User: The target is the bacterial enzyme Bacillithiol biosynthesis deacetylase BshB1, and its sequence is: MPHSLDLVAIGAHPDDVEMTSGGWLCLAAEQGYRTGVIHLTKGEMGTRGTAAQRVREARAAAKVMGCSVLEFAGLKDGFIRADDASTHRLVELLRKLKPRVVIAPYLQCHHPDHEAAAALAVRAVHLAGLKGYKSRISPHRVIRLVHGRYSRHFEPAFYVDVSRVIERKRRAIECYSSQFTPVSGQPETRMAAQGFLDQYMSLTAQLGLKAGCAHAEAYWLSSAPALNDPVAVLSAGVQHHMIR
The starting binder, a 93-residue miniprotein, is: MAKNSKKISSKKFMKIVKEHRIEVLKGFPQSQIATFPSVSIGIIFRSTKNPDKFYVSVEFDMALQVFEITKEQAEELKDKENFQKYAKEVYES

Here is the predicted structure of the unmutated complex.
């Protein structure tokens, strides 16, 4: 029997998912959920690192996060489009993995591959559930598509309290030594600059201030969910009283 | 404007947020500053334990920087156009 996943995160380049959604992925794995990552590309056009190196780093990060599955969709870095061929590849991955919840990039971003990845994910999630969309694999209806925060702010539909996994998230990001480690003799980039990851952790702490916890990840939904037990949902997970 | 503010470390910022009560005096949900890289959000805040000390945070493409500012700057930066000018000066410095 194919193994269905509970949560799959889709990102354009290796490290995107770990930055935006690594905390939720770590948490879900600790909670006994089966998780996965789909990197649309191998990041092969990046200033630092090689495709082979990025793949090894992605596998290490997935292990740190406790992911059950890691997939690469084989799209070309710099040229992600929601075209028919790319959509078909992603639909087949979604039908294979059968995720209940999918995390995609937020719809707006200054990086064109992130915007294209979001558009592709929206299209593929919709088509994966349609009987009329033919592929080798049976239709699969994703229950919820949510969007993770990259550089563009949105009004969050919800936060995930990642305080207890924040160090594990950091370790997952640091698996990408080609991207986040300042190394003499390699080209300079903003993410490899001294202090960048600490400034990112400050951002998670500022989001936590808004969420009422030490560190948070923010998520967007296109429409409000209907709740079966709103008392249980709205009262769950709160152990702190007030952010001061 | 920006040269009158002092950057504080991420460690100090996270300590303040963890250990103090924070009063957010103004927040900007999405910066509409047309700078590259994009500026996403910023807040003006103070600790209620040290109410004479004011701070501003500015996010540049997932990296949050925090600066100590004067009370006069805190009032001035509540204006969206002034905040955008400040953020641009920080980015260019």
């Amino acid at each position: 029997m194919p193994h269905s996943l509970d949560l799959v995160a889709i990102g354009a380049h290796p490290d995107d998912v770990e930055m935006t959604s690594g905390g939720w992925l770590c948490l879900a794995a600790e909670q006994g959920y089966r998780t996965g990552v789909i990197h649309l590309t191998k990041g092969e056009m990046g200033t630092r690192g090689t495709a082979a190196q990025r793949v090894r780093e992605a596998r290490a990060a997935a292990k740190v996060m406790g992911c059950s599955v890691l997939e690469f969709a084989g799209l070309k870095d710099g040229f992600i489009r929601a075209d028919d061929a790319s959509t078909h590849r992603l639909v087949e991955l979604l039908r294979k993995l059968k995720p209940r919840v999918v995390i995609a990039p937020y719809l707006q971003c200054h990086h064109p591959d992130h915007e294209a990845a979001a558009a592709l994910a929206v299209r593929a999630v919709h088509l994966a559930g349609l009987k009329g969309y033919k592929s080798r694999i049976s239709p699969h209806r994703v229950i919820r598509l949510v969007h993770g925060r990259y550089s563009r702010h949105f009004e969050p539909a919800f936060y995930v309290d990642v305080s207890r996994v924040i160090e594990r998230k950091r370790r997952a990001i640091e698996c990408y030594s080609s991207q986040f480690t300042p190394v003499s003799g390699q080209p300079e980039t903003r993410m490899a600059a001294q202090g960048f990851l600490d400034q990112y952790m400050s951002l998670t702490a500022q989001l936590g201030l808004k969420a009422g916890c030490a560190h948070a990840e923010a998520y967007w939904l296109s429409s409000a969910p209907a709740l079966n037990d709103p008392v249980a949902v709205l009262s769950a997970g709160v152990q702190h009283h007030m952010i001061r | 404007m920006a040269k009158n503010s002092k950057k504080i470390s991420s460690k100090k910022f996270m300590k303040i947020v963890k250990e103090h009560r924070i009063e957010v005096l103004k927040g900007f949900p999405q910066s509409q500053i047309a700078t590259f890289p994009s500026v996403s959000i910023g807040i003006i805040f103070r600790s209620t334990k040290n109410p004479d000390k004011f701070y501003v945070s500015v996010e540049f493409d997932m990296a949050l920087q925090v600066f100590e500012i004067t009370k006069e700057q805190a009032e001035e930066l509540k204006d969206k156009e002034n905040f955008q000018k400040y953020a641009k000066e920080v980015y260019e410095s």
Where does the binder sit?

Advisor: Its first helix and the face of its sheet cover a target helix carrying Ser202, Leu203, Ala205, Gln206 and Leu209. Around that helix lie a loop running from Arg149 to His153, plus Arg190, Asp198 and Gln199. The site therefore mixes a modest greasy strip with many polar and positively charged groups. Everything discussed here, contacts and verdicts alike, is a structure-prediction model's opinion and not a bench measurement.

User: Take a mutant with three mutations: Phe13→Gly, Arg21→Lys and Ile22→Lys. In the parent, Phe13 on helix 1 packs against the target's Ser202 and Gln206, Ile22 on strand 1 packs against Leu209, and Arg21 has no steady contact. What happens?

Advisor: Predicted affinity falls sharply, so the parent stays. Gly13 only grazes Ser202, Lys22 loses Leu209, and the whole pose shifts. A likely reason is that two nonpolar side chains are gone from the greasy strip, though the mutations can't be separated.

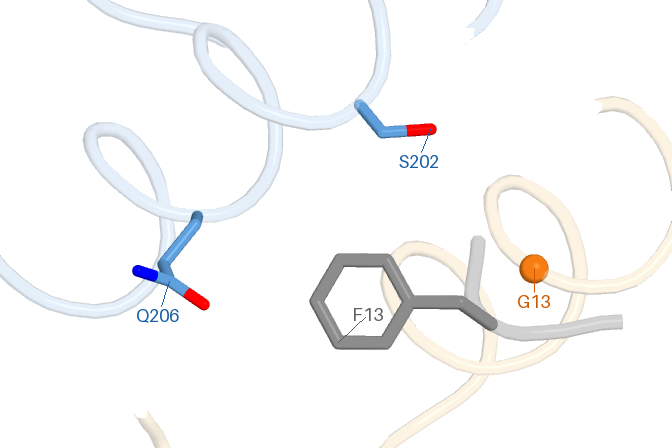
Close-up of Phe13→Gly, with the old side chain gray, the new one orange and the target's Ser202 and Gln206 blue. Each close-up shows one of several predicted models, with close polar atoms joined by dashes; a bond that most other predictions lack is treated as absent in the text.

User: On the same parent, how about Ile22→Val, Val24→Leu and Glu59→Ala? Ile22 packs on the target's Leu209, Val24 brushes it, and Glu59 on strand 3 forms a salt bridge with Arg149 while packing on Leu203.

Advisor: This mutant scores far below the parent, which is kept. Val22 still packs on Leu209 and Leu24 still brushes it, but Ala59 has only light contact with Leu203 and Gln206. Losing the charge that paired with Arg149 probably hurts. Ser10's hydrogen bond to Ser202 and Asp61's contacts with Arg190 disappear too.

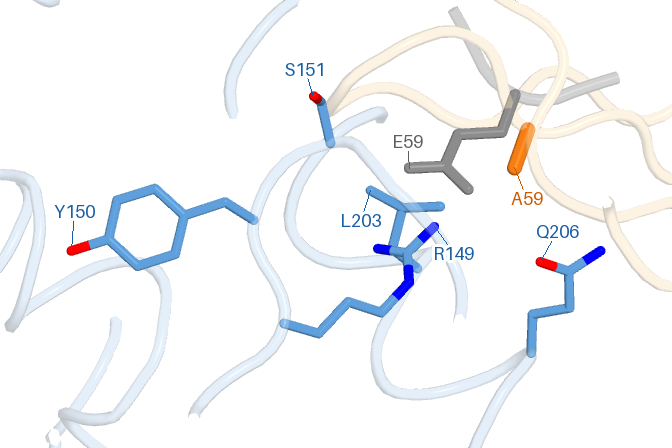
Close-up of Glu59→Ala, with the target's Arg149, Tyr150, Ser151, Leu203 and Gln206.

User: What if position 59 becomes large and aromatic instead? The mutations are Phe13→Leu and Glu59→Phe, replacing the helix residue on Ser202 and Gln206 and the strand residue on Arg149 and Leu203.

Advisor: Together they are predicted to be severely damaging. The model can't settle on a binding pose, so there are no new contacts to read. Phe59 cannot form the salt bridge with Arg149, which may contribute, but Leu13 may as well. The parent is unchanged.

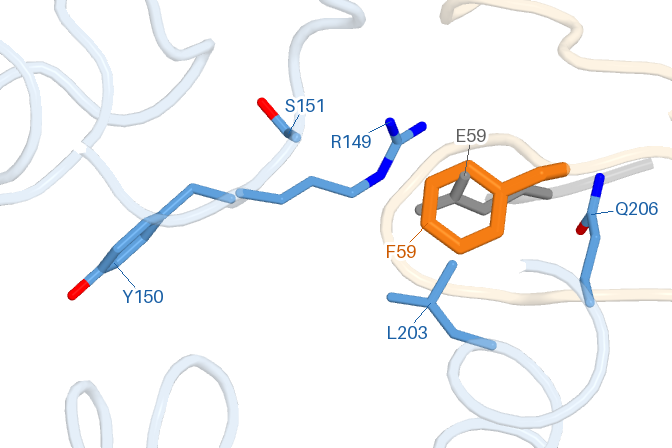
Close-up of Glu59→Phe, with the target's Arg149, Tyr150, Ser151, Leu203 and Gln206.

User: Next, Ser10→Asn, Glu59→Val and Met62→Phe. Ser10, on helix 1, packs on the target's Asp198 and hydrogen-bonds to Ser202. Glu59 holds Arg149 and Leu203, and Met62, in a loop, packs on Met19, Tyr150, Ser151 and Tyr200.

Advisor: Predicted affinity drops by a wide margin, and the parent remains in place. Again the modelled complex is too uncertain to show where the new side chains go. Val59 is uncharged, so the loss of the Arg149 pairing is one plausible cause among three mutations.

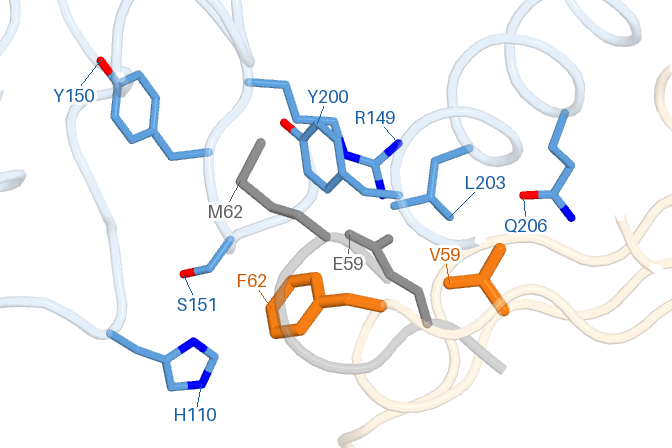
Close-up of Met62→Phe and Glu59→Val, with the target's His110, Arg149, Tyr150, Ser151, Tyr200, Leu203 and Gln206.

User: Consider Ile41→Val, Ile43→Thr and Ala63→Arg. The two isoleucines sit on strand 2, packing on the target's His153 and Gln206 respectively, and Ala63 on strand 4 packs on Phe196 and Gln199.

Advisor: The mutant is predicted to be much worse, so none of this is carried forward. Val41 keeps His153, Thr43 moves to Leu209, and Arg63 keeps Phe196 and Gln199. However, Arg63 also lies close to the target's Arg190, and repulsion between like charges is a reasonable suspect.

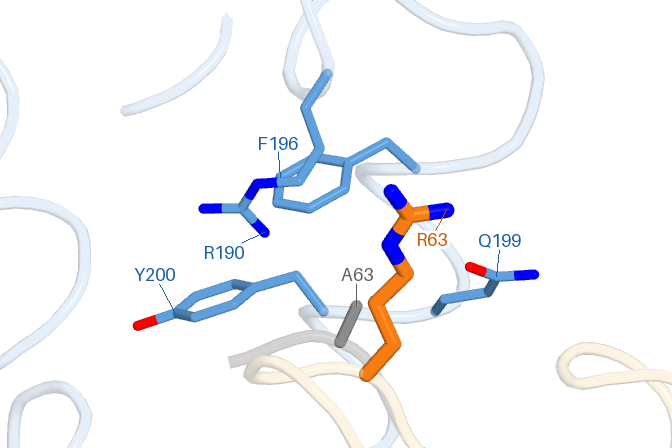
Close-up of Ala63→Arg, with the target's Arg190, Phe196, Gln199 and Tyr200.

User: Now Val24→Ile, Gln30→Glu and Ile41→His. Val24 on strand 1 brushes the target's Leu209. Gln30, in a loop, packs on Arg152 and hydrogen-bonds to the backbone of His153. Ile41 packs on His153.

Advisor: Predicted affinity rises, and all three mutations enter the new parent. Ile24 now packs on Leu209, while His41 keeps His153 and adds a hydrogen bond to Lys210. Glu30 has only a light touch on His153. The extra nonpolar and polar contacts may both help, but their shares are unknown.

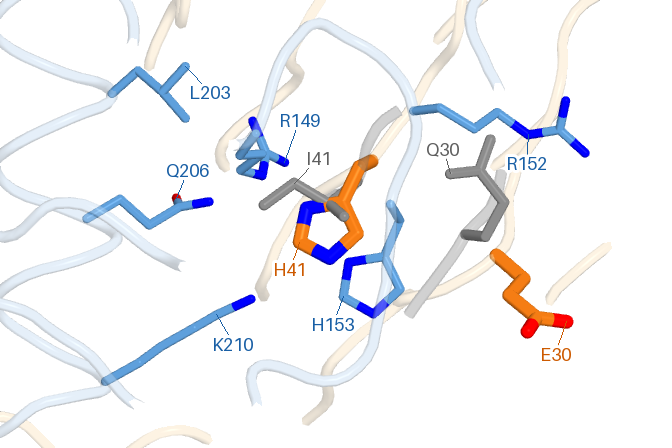
Close-up of Ile41→His and Gln30→Glu, with the target's Arg149, Arg152, His153, Leu203, Gln206 and Lys210.

User: From this new parent, try Arg21→Ile, Ile22→Trp and Thr48→Met. Arg21 lightly touches the target's His241 and Ile243, Ile22 packs on Leu209, and Thr48, in a loop, has no steady contact.

Advisor: The set is predicted to be tolerated, with no real change, and the parent stays as it was. Trp22 still packs on Leu209, Ile21 still grazes His241, and Met48 reaches Ile243. Leu209 seems able to accept a bulky aromatic as well as an aliphatic partner.

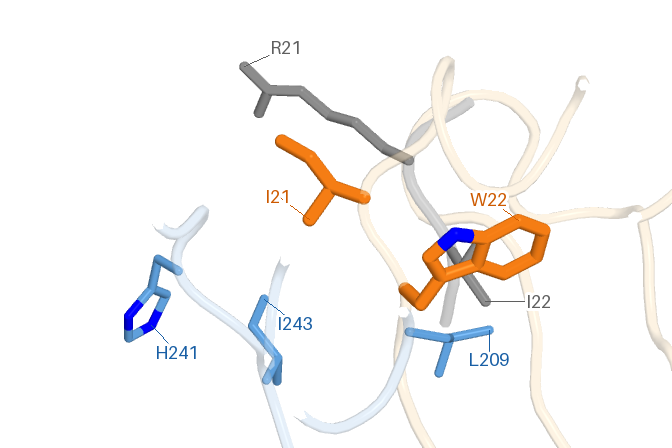
Close-up of Ile22→Trp and Arg21→Ile, with the target's Leu209, His241 and Ile243.

User: Then Ser10→Asn, Glu30→Thr and Asp61→Ile. Ser10 packs on Asp198, hydrogen-bonding to its backbone and to Ser202. Glu30 touches His153 lightly. Asp61, in a loop, has a salt bridge, packing and a backbone hydrogen bond with the target's Arg190.

Advisor: It scores below the parent, a plain loss though not among the largest, and is set aside. Asn10 keeps Ser202, and Thr30 gains packing on His153 and a hydrogen bond to its backbone. Ile61 keeps its backbone hydrogen bond to Arg190 and packs on His110, but has no charge to offer. That missing salt bridge may explain the decline.

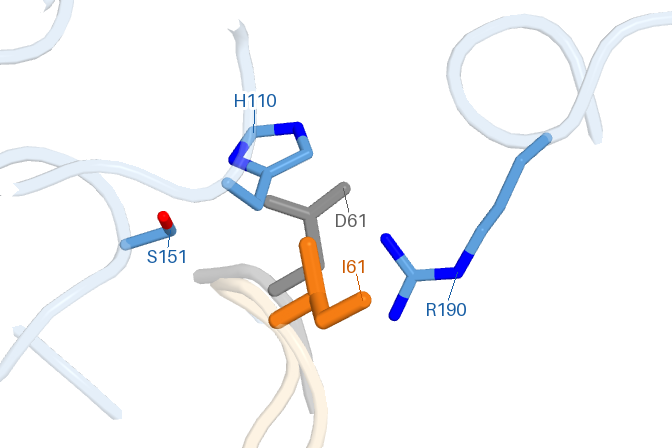
Close-up of Asp61→Ile, with the target's His110, Ser151 and Arg190.

User: A four-mutation case: His20→Tyr, Glu23→Trp, His41→Gln and Leu64→His. Residues 20 and 23 have no steady contact. His41 packs on the target's His153 and hydrogen-bonds to Lys210. Leu64 on strand 4 packs on Ser202, Leu203 and Gln206, and pairs backbone to backbone with Gln199.

Advisor: Predicted affinity falls heavily, and the parent is retained. His64 still packs on the same three residues and hydrogen-bonds to Ser202, but the pairing with Gln199 is gone. Gln41 keeps His153 and Lys210, and Trp23 packs on Ile243. A more polar side chain beside Leu203 may fit less well, but the cause isn't isolated.

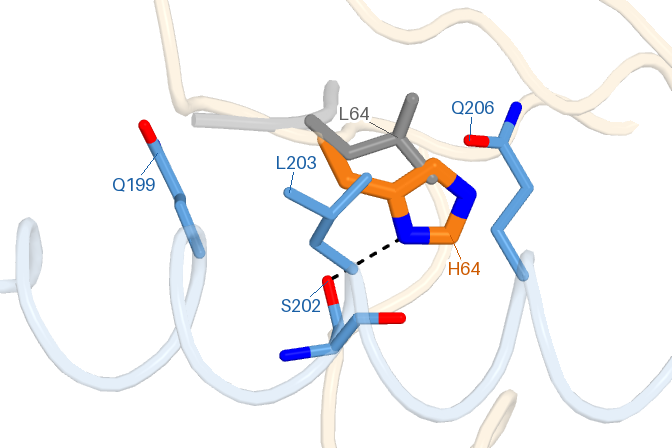
Close-up of Leu64→His, with the target's Gln199, Ser202, Leu203 and Gln206.

User: What about Ser10→Asp, Glu19→Asn, Gly27→Glu and Pro29→Asn? Ser10 holds Asp198 and Ser202, and Pro29 packs on the target's His153. Glu19 and Gly27 have no steady contact.

Advisor: This combination is predicted to be advantageous and becomes the new parent. Glu27 forms a salt bridge with Lys210, a plausible source of the gain, although it also lies near the target's Glu155. Asp10 keeps its hydrogen bond to Ser202 despite sitting near Asp198, another negative charge. Asn29 still packs on His153, and Asn19 touches nothing steadily.

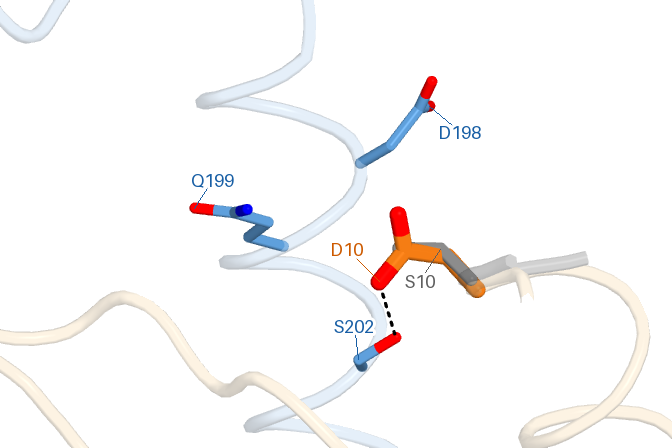
Close-up of Ser10→Asp, with the target's Asp198, Gln199 and Ser202.

User: With those four in place, consider Phe13→Leu and Phe60→Leu. Phe13 now packs on the target's Ser202, Ala205 and Gln206, while Phe60 on strand 3 only brushes Arg190.

Advisor: The pair is predicted to be very harmful, so both phenylalanines stay. Leu13 keeps only Ser202, while Leu60 gains a backbone hydrogen bond to Arg190. The smaller, non-aromatic side chain at 13 probably covers less of the helix. Val17 also loses Ala205, and Ile24 loses Leu209.

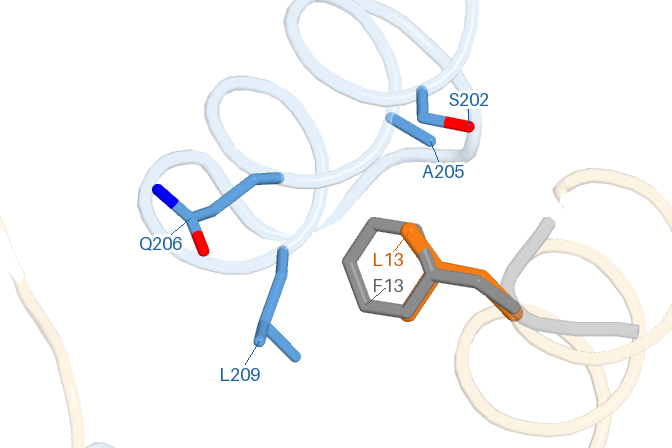
Close-up of Phe13→Leu, with the target's Ser202, Ala205, Gln206 and Leu209.

User: Two quieter positions: Ile16→Met on helix 1, which has no steady target contact, and Ser38→Leu in a loop, which lightly touches the target's His110.

Advisor: The mutant scores above the parent, and both mutations are carried forward. Yet Met16 still has no steady contact and Leu38 still only grazes His110. The contacts don't explain this gain.

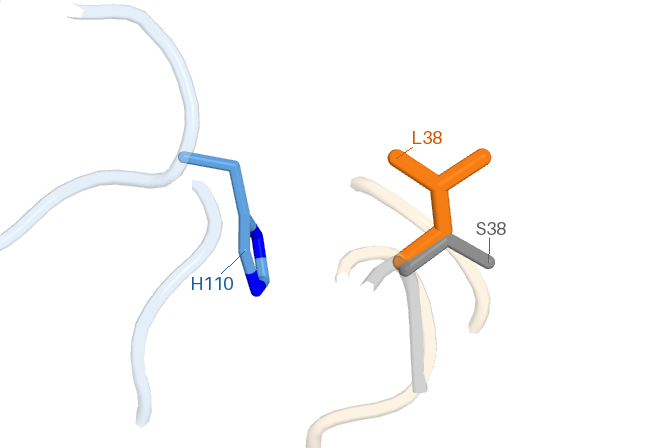
Close-up of Ser38→Leu, with the target's His110.

User: On that updated parent, try Asp10→Glu, Phe13→Leu, Ile24→His and Phe60→Trp. Asp10 packs on the target's Asp198, Gln199 and Ser202 and hydrogen-bonds to Ser202. Phe13 covers Ser202, Ala205 and Gln206, Ile24 packs on Leu209, and Phe60 brushes Arg190.

Advisor: A large fall in predicted affinity follows, and the parent holds. Glu10 loses the hydrogen bond to Ser202, and Leu13 again keeps only Ser202. His24 packs on Leu209 and Lys210, while Trp60 still just brushes Arg190. Reduced cover from Leu13 is a likely factor, but Glu10 and His24 may share the blame.

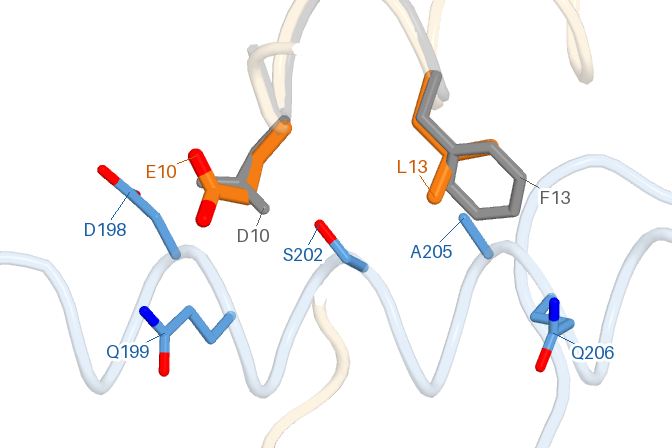
Close-up of Asp10→Glu and Phe13→Leu, with the target's Asp198, Gln199, Ser202, Ala205 and Gln206.

User: How does Lys15→Glu, Leu38→Glu and Ile44→Val fare? Leu38 grazes the target's His110, and the other two have no steady contact.

Advisor: It comes out level with the parent, which is kept. Glu38 packs on His110 and hydrogen-bonds to it, but Glu30's hydrogen bond to the backbone of His153 is lost. Those changes may roughly cancel. Glu15 and Val44 still make no steady contact.

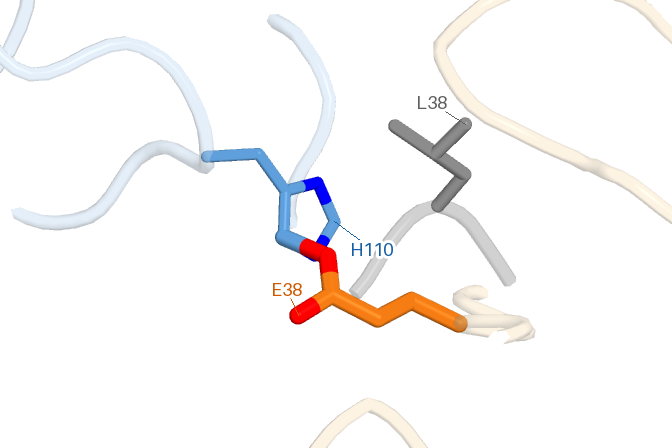
Close-up of Leu38→Glu, with the target's His110.

User: Next come Glu30→Trp and Ala63→Met. Glu30 now has a salt bridge with the target's Arg152, packs on it, and hydrogen-bonds to the backbone of His153. Ala63 packs on Phe196 and Gln199.

Advisor: Both are predicted to be harmless together, neither raising nor lowering affinity noticeably, so the parent doesn't change. Trp30 gives up the salt bridge and hydrogen bond but packs on His110 and Arg152. Met63 keeps its partners and adds Arg190. The broader packing may compensate for the lost polar contacts.

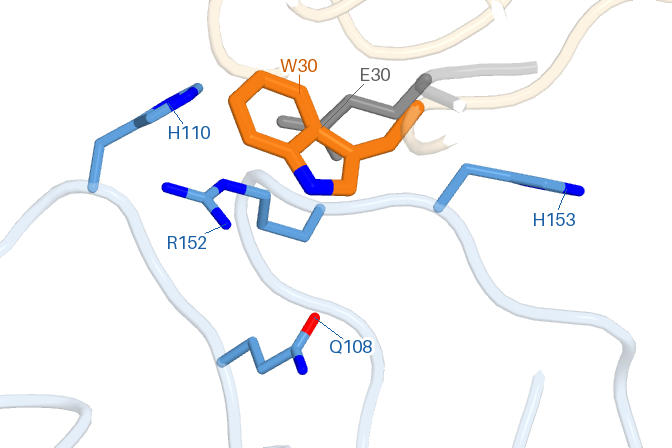
Close-up of Glu30→Trp, with the target's Gln108, His110, Arg152 and His153.

User: And Leu38→Glu again, this time with Asn50→Gln and Phe60→Ile? Leu38 grazes His110, Phe60 brushes Arg190, and Asn50, in a loop, touches nothing steadily.

Advisor: Predicted affinity holds steady, and the parent is kept. Glu38 and Ile60 have the same light contacts as the residues they replace, and Gln50 has none. With so little contact at these positions, a neutral result is unsurprising.

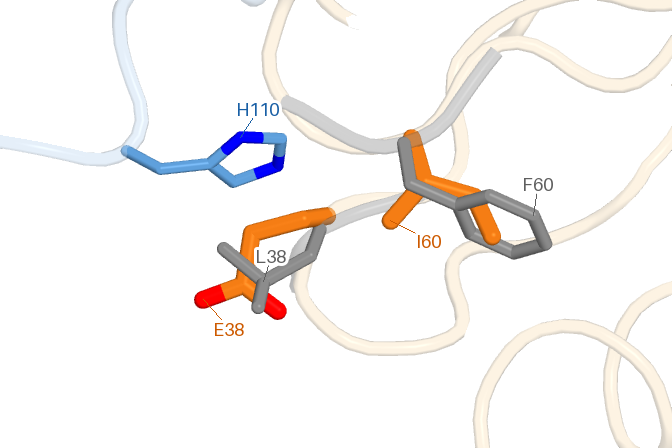
Close-up of Leu38→Glu and Phe60→Ile, with the target's His110.

User: Finally for this parent, Met14→Arg, His41→Ser and Ile43→Val. Met14 on helix 1 packs on the target's Met201, Ser202, Ala205 and His215. His41 packs on His153 and hydrogen-bonds to Gln206, and Ile43 packs on Gln206.

Advisor: The model sees no meaningful difference, so the parent stands. Arg14 keeps all of Met14's packing and adds a salt bridge with Asp198, though it also lies near the target's Arg170. Ser41 keeps Gln206 but loses His153, and Val43 still packs on Gln206. Gains at 14 may offset losses at 41.

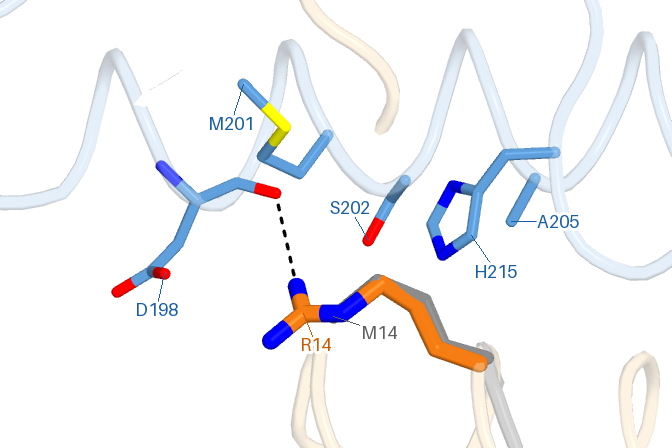
Close-up of Met14→Arg, with the target's Asp198, Met201, Ser202, Ala205 and His215.

User: Which design is best overall, and what does this target want from a binder?

Advisor: The best is the current parent, predicted to be far better than the start. It carries Ser10→Asp, Ile16→Met, Glu19→Asn, Val24→Ile, Gly27→Glu, Pro29→Asn, Gln30→Glu, Ser38→Leu and Ile41→His.
Final binder: MAKNSKKISDKKFMKMVKNHRIEILKEFNESQIATFPLVSHGIIFRSTKNPDKFYVSVEFDMALQVFEITKEQAEELKDKENFQKYAKEVYES

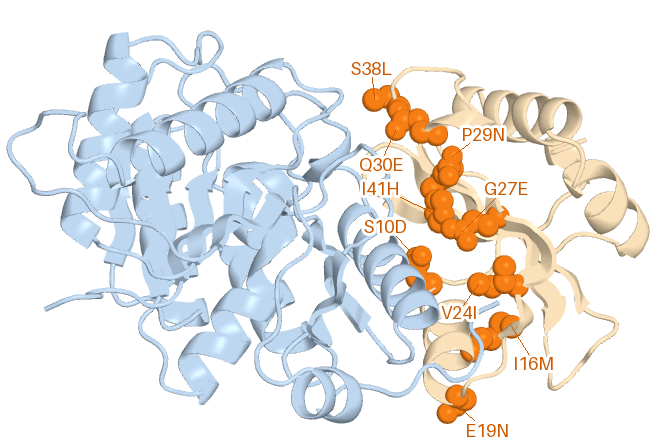
The whole final complex, target pale blue and binder pale orange, with the side chains that differ from the start as orange spheres.

User: And the lessons, position by position?

Advisor: The predictions favor an aromatic Phe13 over the target's Ser202, Ala205 and Gln206. Every mutant with Gly or Leu there fell far, though always alongside other mutations. Beside it, Leu209 wants nonpolar partners at 22 and 24. Ile or Trp at 22 looks acceptable, while Lys came with a large loss.

Acids suit the positive groups: Glu59 for Arg149, Asp61 for Arg190 and Glu27 for Lys210. Replacing Glu59 with Ala, Phe or Val always accompanied a severe drop, again never alone. At 30, Glu pairs with Arg152, yet Trp appears equally acceptable. At 10, a short side chain that hydrogen-bonds to Ser202 is favored: Asp arrived with a gain, Asn and Glu with losses.

Leu64 is best left nonpolar beside Leu203, and Met62 unchanged over Tyr150 and Tyr200, though each was tested only in a mixed set. Position 63 accepts Ala or Met, but a positive charge near Arg190 is best avoided. Position 14 takes Met or Arg, and 41 has some freedom, with His or Ser both compatible with good predictions. Positions 38 and 60 touch the target lightly and seem forgiving. Because mutations came in groups, these are leanings to test one at a time, not settled rules.